Client: The target is an acetyltransferase from Stenomitos frigidus: MLLQDKRTGSLIEVVEIVDLINPAKDKISGRVQSGEEEQDKEPIAKATLVFPSGESLPRCWIDADYRETKTSGK

The starting antibody Fv, numbered sequentially along its heavy (H:) and light (L:) chains, is: VH: QVQLRESGPGLVKPSQTLSLTCTVSGDSISTARYFWNWIRQRPGRGLEWIGYILIGVNTDYNPSLRSRIAISLETAKNQLSLRLSSVSAADTAIYYCARLDIVFVSGVVNLYFAFWGQGTLVTVSS VL: DIQMTQSPSSLSASVGDRVTITCRASHNLTSALNWYQQKPGKAPKLLIYAASNLESGVPSRFSGSGSRTDFTLTISSLQPEDFAAYYCQQGRGMLATFGQGTRLEIK

Modelled complex:
């Protein structure tokens, strides 16, 4: 699965999809796509990632409080 | 082939703790690849997700039930467990265990329940 | 929270009829929507995954369509064994959400 780093425009190969969809994880293990050579895995913050179309990741993958009601001022 | 089977008492008194076990055969629950879930169905009602466990990572629960739920694994027996405290008649249901699978096909990540236990009825009655 | 609204709640039909059941999501699922069949006293069984893909062993009279928020399950020619409850489920997030179900009964 390929995502895009919105800061650099680089494509990122997601190593573990489980980490991507789990809102308890703030980072994924990814490989930056750089020409023909395979890169090493590195931790990449989900907050910097979008789909290659530019669309944002679903909130249910990134916000652990997605289903909880937030109380203001607490 | 993966098979799941629920077991536990069929009758529980109000205010007690409901305890269920799901035995998994044909696969190991010791791998961090699958989300093992509990789902229930109240009489005449739809399916209600209770929670999941991912071994070595985390649990998460339905917010409406979170304060009363504990899901755990017994890896030596290849089992997952559900404990639901302070039960009432509203907790009468068929309880299922199910494995949540992750697939990535044609650019889409999808999560679905391909494997279910047969279900076990728990009645909460005085 | 991803809400799933399923309609109709119940439906009466005859063998040979074409039946359509709909599911609407509160959030964009892309195509991450699954359909289940549940017969009385049995666990749910996966029919359709990712909106339109038939699970292995599911008869071709079942089909799924839709994307984003609006999805449809179609049974092209009802058989006696198709009288059951049907549920949609959002496959986008790990905190699973089901539609309230549709009971399909013999007319």
């Amino acid at each position: 699965m390929l995502l895009q780093d919105k800061r650099t425009g680089s494509l990122i190969e997601v190593v573990e999809i489980v980490d991507l969809i789990n809102p308890a994880k703030d980072k994924i293990s990814g490989r930056v796509q750089s020409g023909e050579e395979e890169q090493d895995k590195e931790p990449i913050a989900k907050a910097t990632l979008v789909f290659p179309s530019g669309e944002s990741l679903p909130r249910c993958w990134i916000d652990a409080d997605y289903r909880e009601t937030k109380t203001s001022g607490k | 082939q993966v098979q799941l089977r629920e077991s536990g008492p069929g009758l529980v008194k109000p205010s007690q703790t409901l305890s269920l076990t799901c035995t998994v055969s044909g696969d190991s629950i010791s791998t961090a690849r699958y989300f093992w879930n509990w789902i229930r169905q109240r009489p005449g009602r739809g399916l209600e997700w209770i929670g999941y466990i991912l071994i070595g990572v985390n649990t998460d629960y339905n917010p409406s039930l979170r304060s009363r739920i504990a899901i755990s694994l017994e890896t030596a027996k290849n089992q997952l467990s559900l404990r639901l405290s302070s039960v009432s008649a509203a907790d009468t249901a068929i309880y299922y265990c199910a494995r949540l699978d992750i697939v990535f096909v044609s650019g889409v990540v999808n999560l679905y329940f391909a494997f279910w236990g047969q279900g076990t009825l728990v009645t909460v009655s005085s | 929270d991803i809400q799933m609204t399923q309609s109709p709640s119940s439906l009466s039909a005859s063998v040979g009829d074409r039946v359509t059941i709909t599911c609407r999501a509160s959030h964009n699922l892309t195509s991450a929507l699954n359909w289940y069949q549940q017969k009385p006293g049995k666990a749910p069984k996966l029919l359709i995954y990712a909106a339109s893909n038939l699970e292995s062993g599911v008869p071709s009279r079942f089909s799924g369509s839709g994307s984003r928020t609006d999805f449809t399950l179609t049974i092209s020619s009802l058989q006696p064994e198709d009288f059951a409850a049907y549920y949609c489920q959002q496959g986008r997030g790990m905190l699973a959400t089901f539609g309230q179900g549709t009971r399909l009964e013999i007319k």

Consultant: All structures and binding effects here are computed, not measured.

Client: Say we engineer H:F35Y + L:L95E into the binder. Gain, loss, or no real change?

Consultant: A large predicted loss. H:Phe35 rests on target Val18 and L:Leu95 on target Arg67. Both mutations add polarity to packing positions, but without a reliable pose the cause is uncertain.

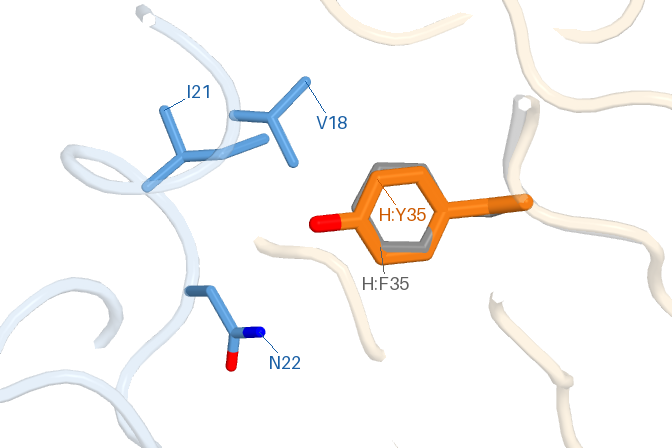
H:F35Y overlaid on the incumbent's pose near target Val18, Ile21 and Asn22, with the old side chain gray, the new orange and target residues blue. In every panel, a dashed line is a polar contact in that particular model; some don't hold up in repeat predictions, and the text doesn't count them.

Client: After H:I102P + L:G93D, does it bind more or less avidly?

Consultant: Less avidly, the prediction suggests, with no dependable pose. H:Ile102 covers target Val18 and Ile21, while L:Gly93 grazes target Cys60. Proline may shorten that hydrophobic reach and distort CDR-H3.

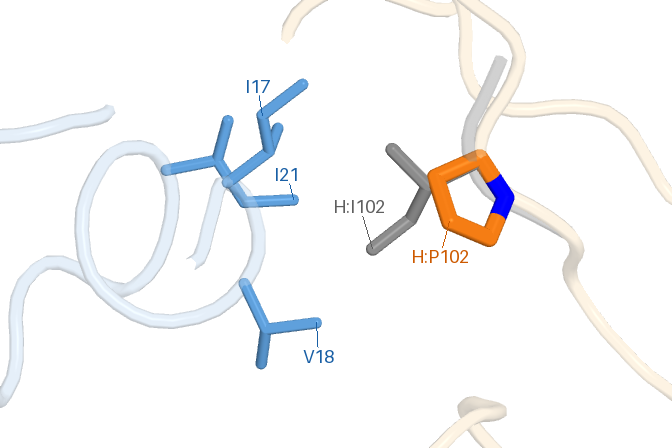
H:I102P overlaid on the incumbent's pose near target Ile17, Val18 and Ile21.

Client: Should H:F104S + H:L111R be considered a gain-of-binding variant?

Consultant: No, predicted binding drops sharply and the pose is unresolved. H:Phe104 lies against target Met1 and Ile17, and H:Leu111 against target Ile21. Small, polar serine and charged arginine probably suit this greasy surface poorly.

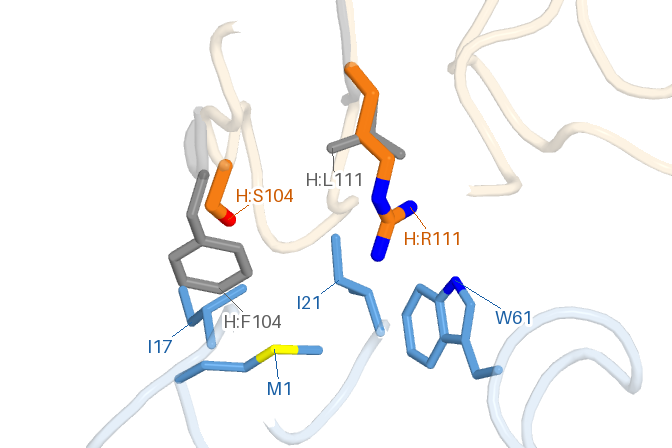
H:F104S + H:L111R overlaid on the incumbent's pose near target Met1, Ile17, Ile21 and Trp61.

Client: Is L:M94N + L:L95Q a stronger binder than the incumbent?

Consultant: No, it is predicted to be much weaker, with no trustworthy pose. L:Met94 sits against target Ile21 and Asn22. Replacing it and L:Leu95 with amides plausibly strips useful nonpolar surface from CDR-L3.

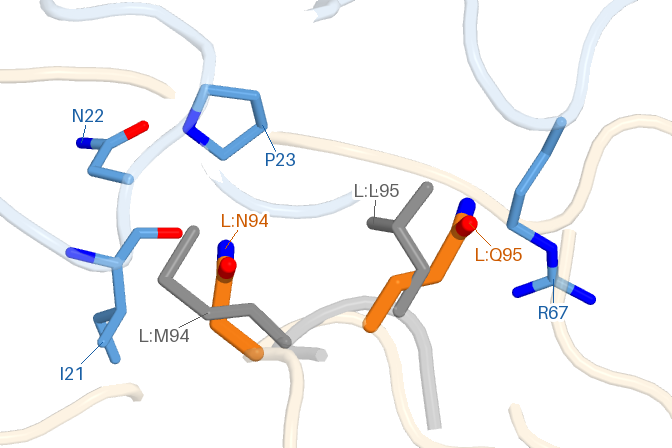
L:M94N + L:L95Q overlaid on the incumbent's pose near target Ile21, Asn22, Pro23 and Arg67.

Client: Suppose we introduce H:Y52K + H:L54V. Gain, loss, or neither?

Consultant: A large computed loss, leaving the pose uncertain. Both original CDR-H2 residues only brush target Asn22, with H:Leu54 also skimming target Val18. Such light contacts don't explain the drop.

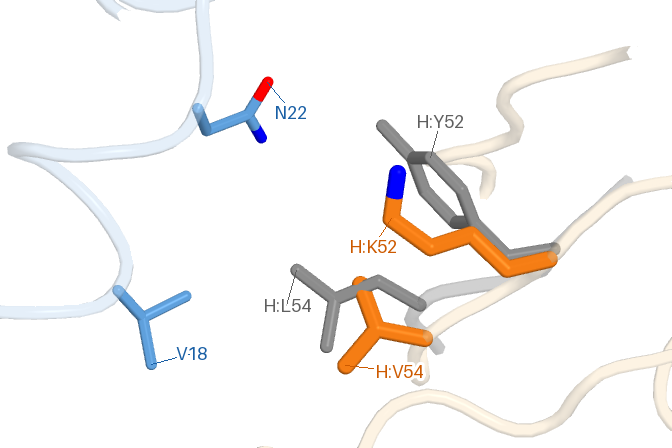
H:Y52K + H:L54V overlaid on the incumbent's pose near target Val18 and Asn22.

Client: With L:H27Y + L:G93R, is binding more or less avid?

Consultant: Apparently neither; predicted binding looks unchanged. Neither histidine nor tyrosine at L:27 holds a lasting contact. The pose differs, and L:Arg93 grazes target Val18 where glycine grazed target Cys60. The incumbent stays.

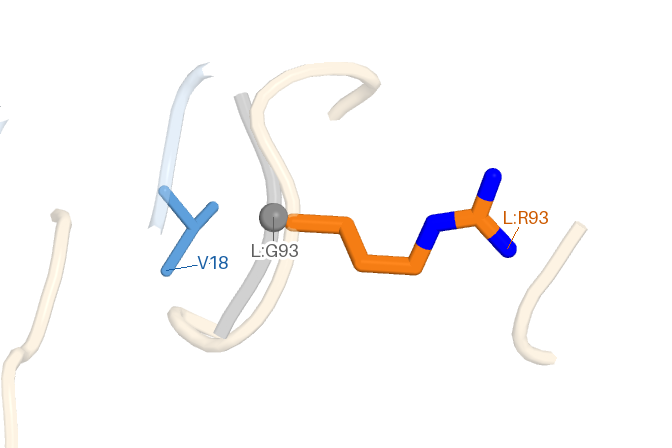
L:G93R near target Val18, with the old binder overlaid on the new pose.

Client: Does H:F35E + H:I102Y count as a gain-of-binding variant?

Consultant: No, it loses heavily in the prediction and finds no reliable pose. Both original residues meet target Val18, and H:Ile102 also meets target Ile21. A charge and a bulky phenol may fit badly against these aliphatic side chains.

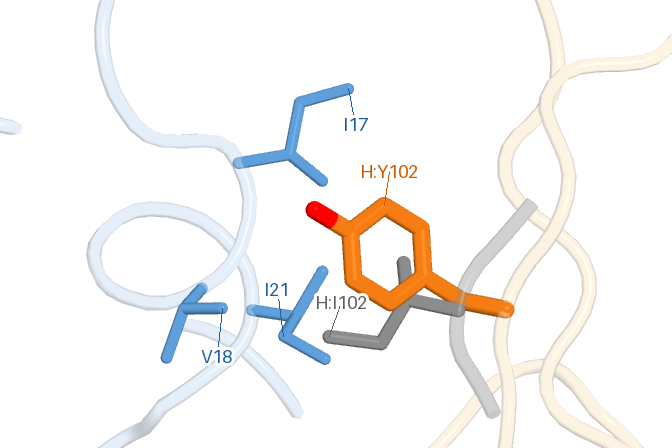
H:I102Y overlaid on the incumbent's pose near target Ile17, Val18 and Ile21.

Client: Is L:R92L + L:G93D stronger than the incumbent?

Consultant: Yes, much stronger in the prediction, so it becomes the incumbent. Like the arginine, L:Leu92 touches target Pro58 and hydrogen-bonds through the backbone to target Trp61, but it adds packing against target Cys60 and Trp61, a patch that seems to suit leucine. L:Asp93 now nestles against target Cys60 too. Elsewhere, H:Arg33 gains contact with target Val18 and a salt bridge to target Asp19. Neither mutation can take sole credit, though aspartate's presence here hints that proline drove the H:I102P + L:G93D loss.

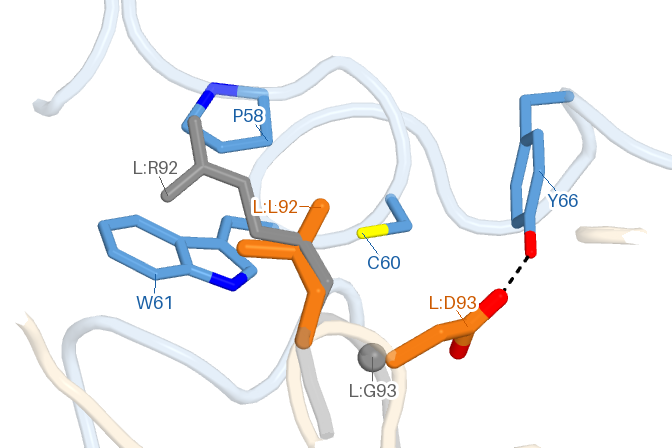
L:R92L + L:G93D beside target Pro58, Cys60, Trp61 and Tyr66.

Client: Say we add H:N58F + L:L95Q. Gain, loss, or no real change?

Consultant: A large predicted loss. H:Asn58 hydrogen-bonds to target Asn22, which a phenylalanine side chain cannot do, and L:Leu95 leans on target Arg67. The pose shifts, and neither replacement keeps a stable contact.

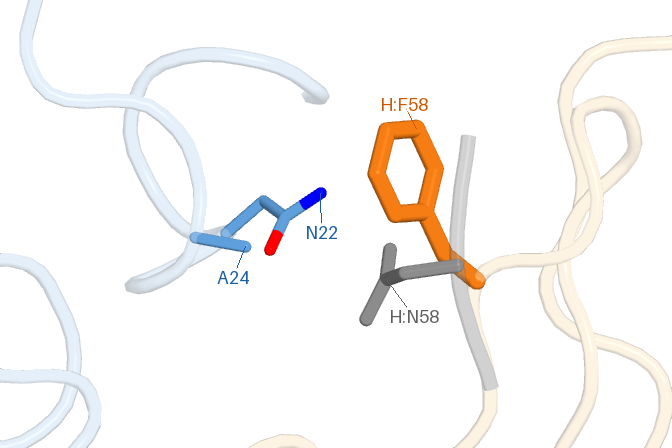
H:N58F beside target Asn22 and Ala24.

Client: After H:L111I + L:L95M, does it bind more or less avidly?

Consultant: Neither, by the prediction, so the incumbent stays. L:Met95 takes over leucine's packing on target Arg67, while H:Ile111 loosens the contact with target Ile21. H:Arg33 also slips off target Val18, and H:Phe35 off target Ile21. Keeping both mutated positions hydrophobic may be why this is tolerated.

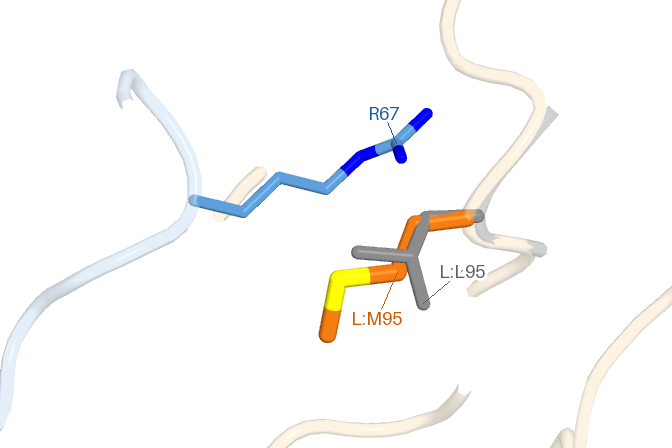
L:L95M beside target Arg67.

Client: Should H:R33V + H:F35W be considered a gain-of-binding variant?

Consultant: No, computed binding falls steeply, with no credible pose. In CDR-H1, valine cannot keep H:Arg33's salt bridge to target Asp19, and tryptophan may be too large where H:Phe35 meets target Val18 and Ile21.

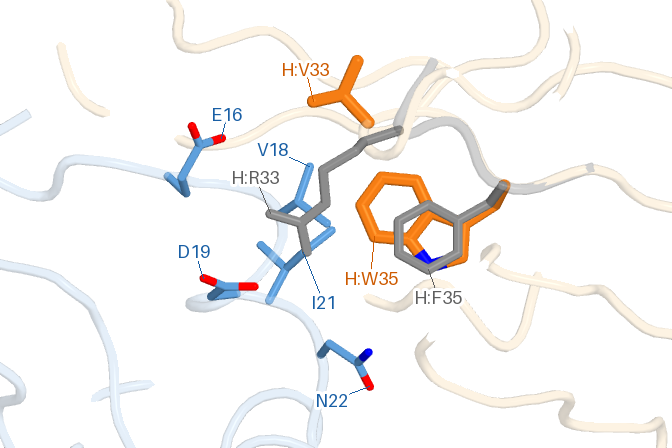
H:R33V + H:F35W overlaid on the incumbent's pose near target Glu16, Val18, Asp19, Ile21 and Asn22.

Client: Is H:Y52S + L:L95Y a stronger binder than the incumbent?

Consultant: No, it is predicted to be weaker. L:Tyr95 still lies against target Arg67, but H:Ser52 gives up tyrosine's faint touch on target Asn22. H:Arg33 also loses target Val18 and Asp19, so the cost may be partly indirect.

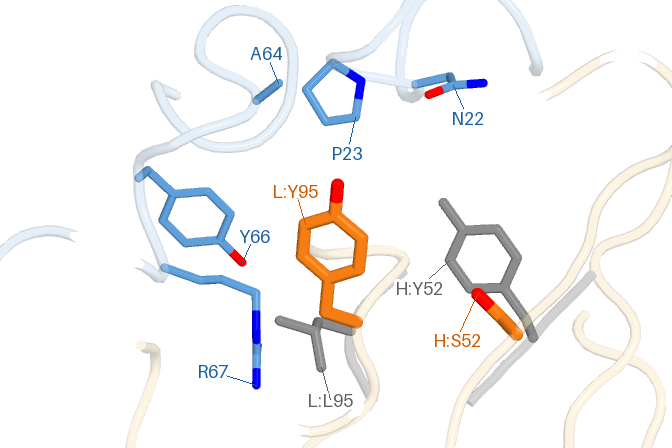
H:Y52S + L:L95Y beside target Asn22, Pro23, Ala64, Tyr66 and Arg67.

Client: Suppose we make H:D60E + L:D93V. Gain, loss, or neither?

Consultant: A large modelled loss, without a settled pose. H:Asp60 forms a salt bridge with target Arg67, and L:Asp93 contacts target Cys60. Glutamate keeps the charge but may overreach, while branched valine could strain CDR-L3.

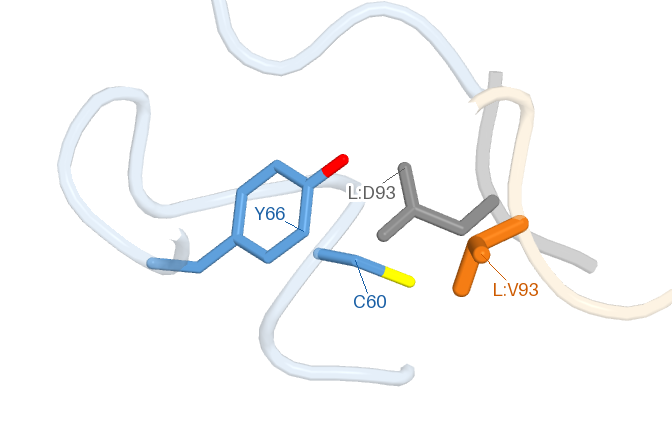
L:D93V beside target Cys60 and Tyr66.

Client: With H:R33K + L:M94L, is binding more or less avid?

Consultant: Far more avid, the prediction suggests, making this the incumbent. L:Leu94 keeps methionine's contacts with target Ile21 and Asn22, perhaps fitting better because it is less flexible. H:Lys33 merely skims target Val18 and lacks arginine's salt bridge to target Asp19, which thus appears dispensable. H:Val57 newly meets target Lys25. These contacts only partly explain so large a gain.

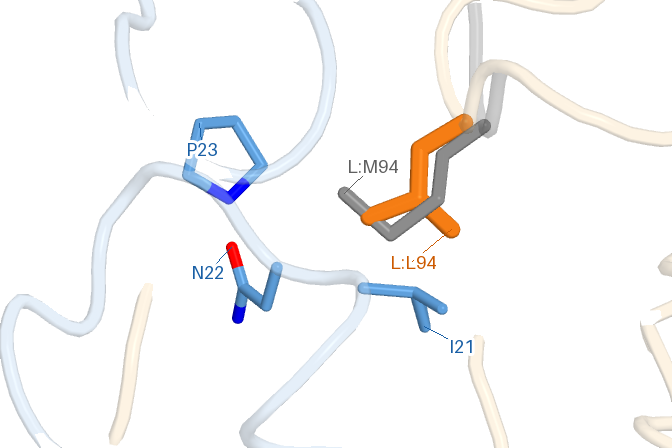
L:M94L beside target Ile21, Asn22 and Pro23.

Client: Does H:Y52H + L:L95D count as a gain-of-binding variant?

Consultant: No, it loses predicted binding. L:Asp95 keeps leucine's contact with target Arg67 and adds a salt bridge, but H:His52 no longer brushes target Asn22. H:Phe35 also loses target Ile21, and H:Leu54 loses target Val18. That lost packing may outweigh the new charge pair.

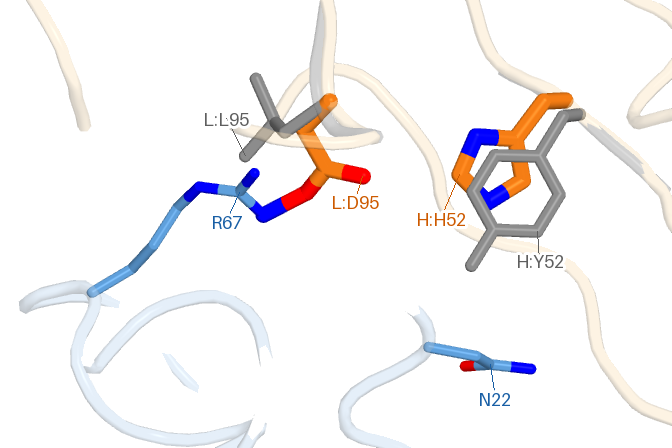
H:Y52H + L:L95D beside target Asn22 and Arg67.

Client: Which design is best overall?

Consultant: The one carrying H:R33K + L:R92L + L:G93D + L:M94L, predicted to bind far better than the start, with a confidently modelled interface: VH: QVQLRESGPGLVKPSQTLSLTCTVSGDSISTAKYFWNWIRQRPGRGLEWIGYILIGVNTDYNPSLRSRIAISLETAKNQLSLRLSSVSAADTAIYYCARLDIVFVSGVVNLYFAFWGQGTLVTVSS VL: DIQMTQSPSSLSASVGDRVTITCRASHNLTSALNWYQQKPGKAPKLLIYAASNLESGVPSRFSGSGSRTDFTLTISSLQPEDFAAYYCQQGLDLLATFGQGTRLEIK

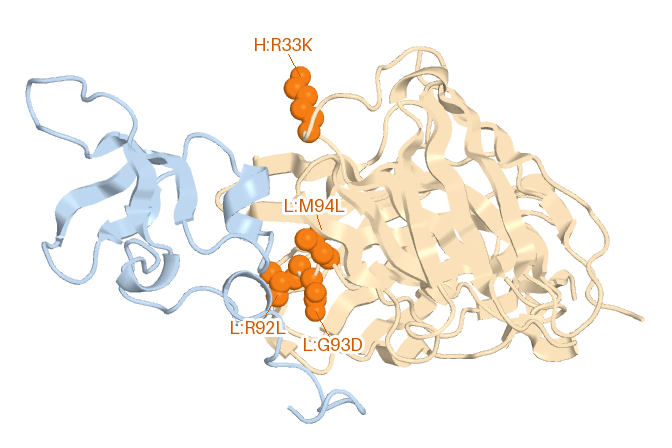
The final complex, with the target pale blue, the binder pale orange and side chains that differ from the start as orange spheres.

Client: What does this target want from a binder?

Consultant: The predictions favor hydrophobic cover for the target's helical Ile17, Val18 and Ile21 and nearby Met1, supplied by H:Phe35, H:Leu54, H:Ile102, H:Phe104, H:Val109, H:Leu111 and L:Leu94. They also favor L:Leu92 against target Pro58, Cys60 and Trp61, and leucine, or possibly methionine, at L:95 against target Arg67.

Polar groups appear useful at particular sites: H:Asn58 hydrogen-bonds to target Asn22, and in the final design L:Asp93 hydrogen-bonds to target Tyr66 and forms a salt bridge with target Arg67.

Since mutations came in pairs, individual preferences are inferences. Still, the predictions argue against charges or small polar residues in the hydrophobic core, proline or tyrosine at H:102, replacing H:Phe35 or H:Tyr52, and trading packing for a salt bridge.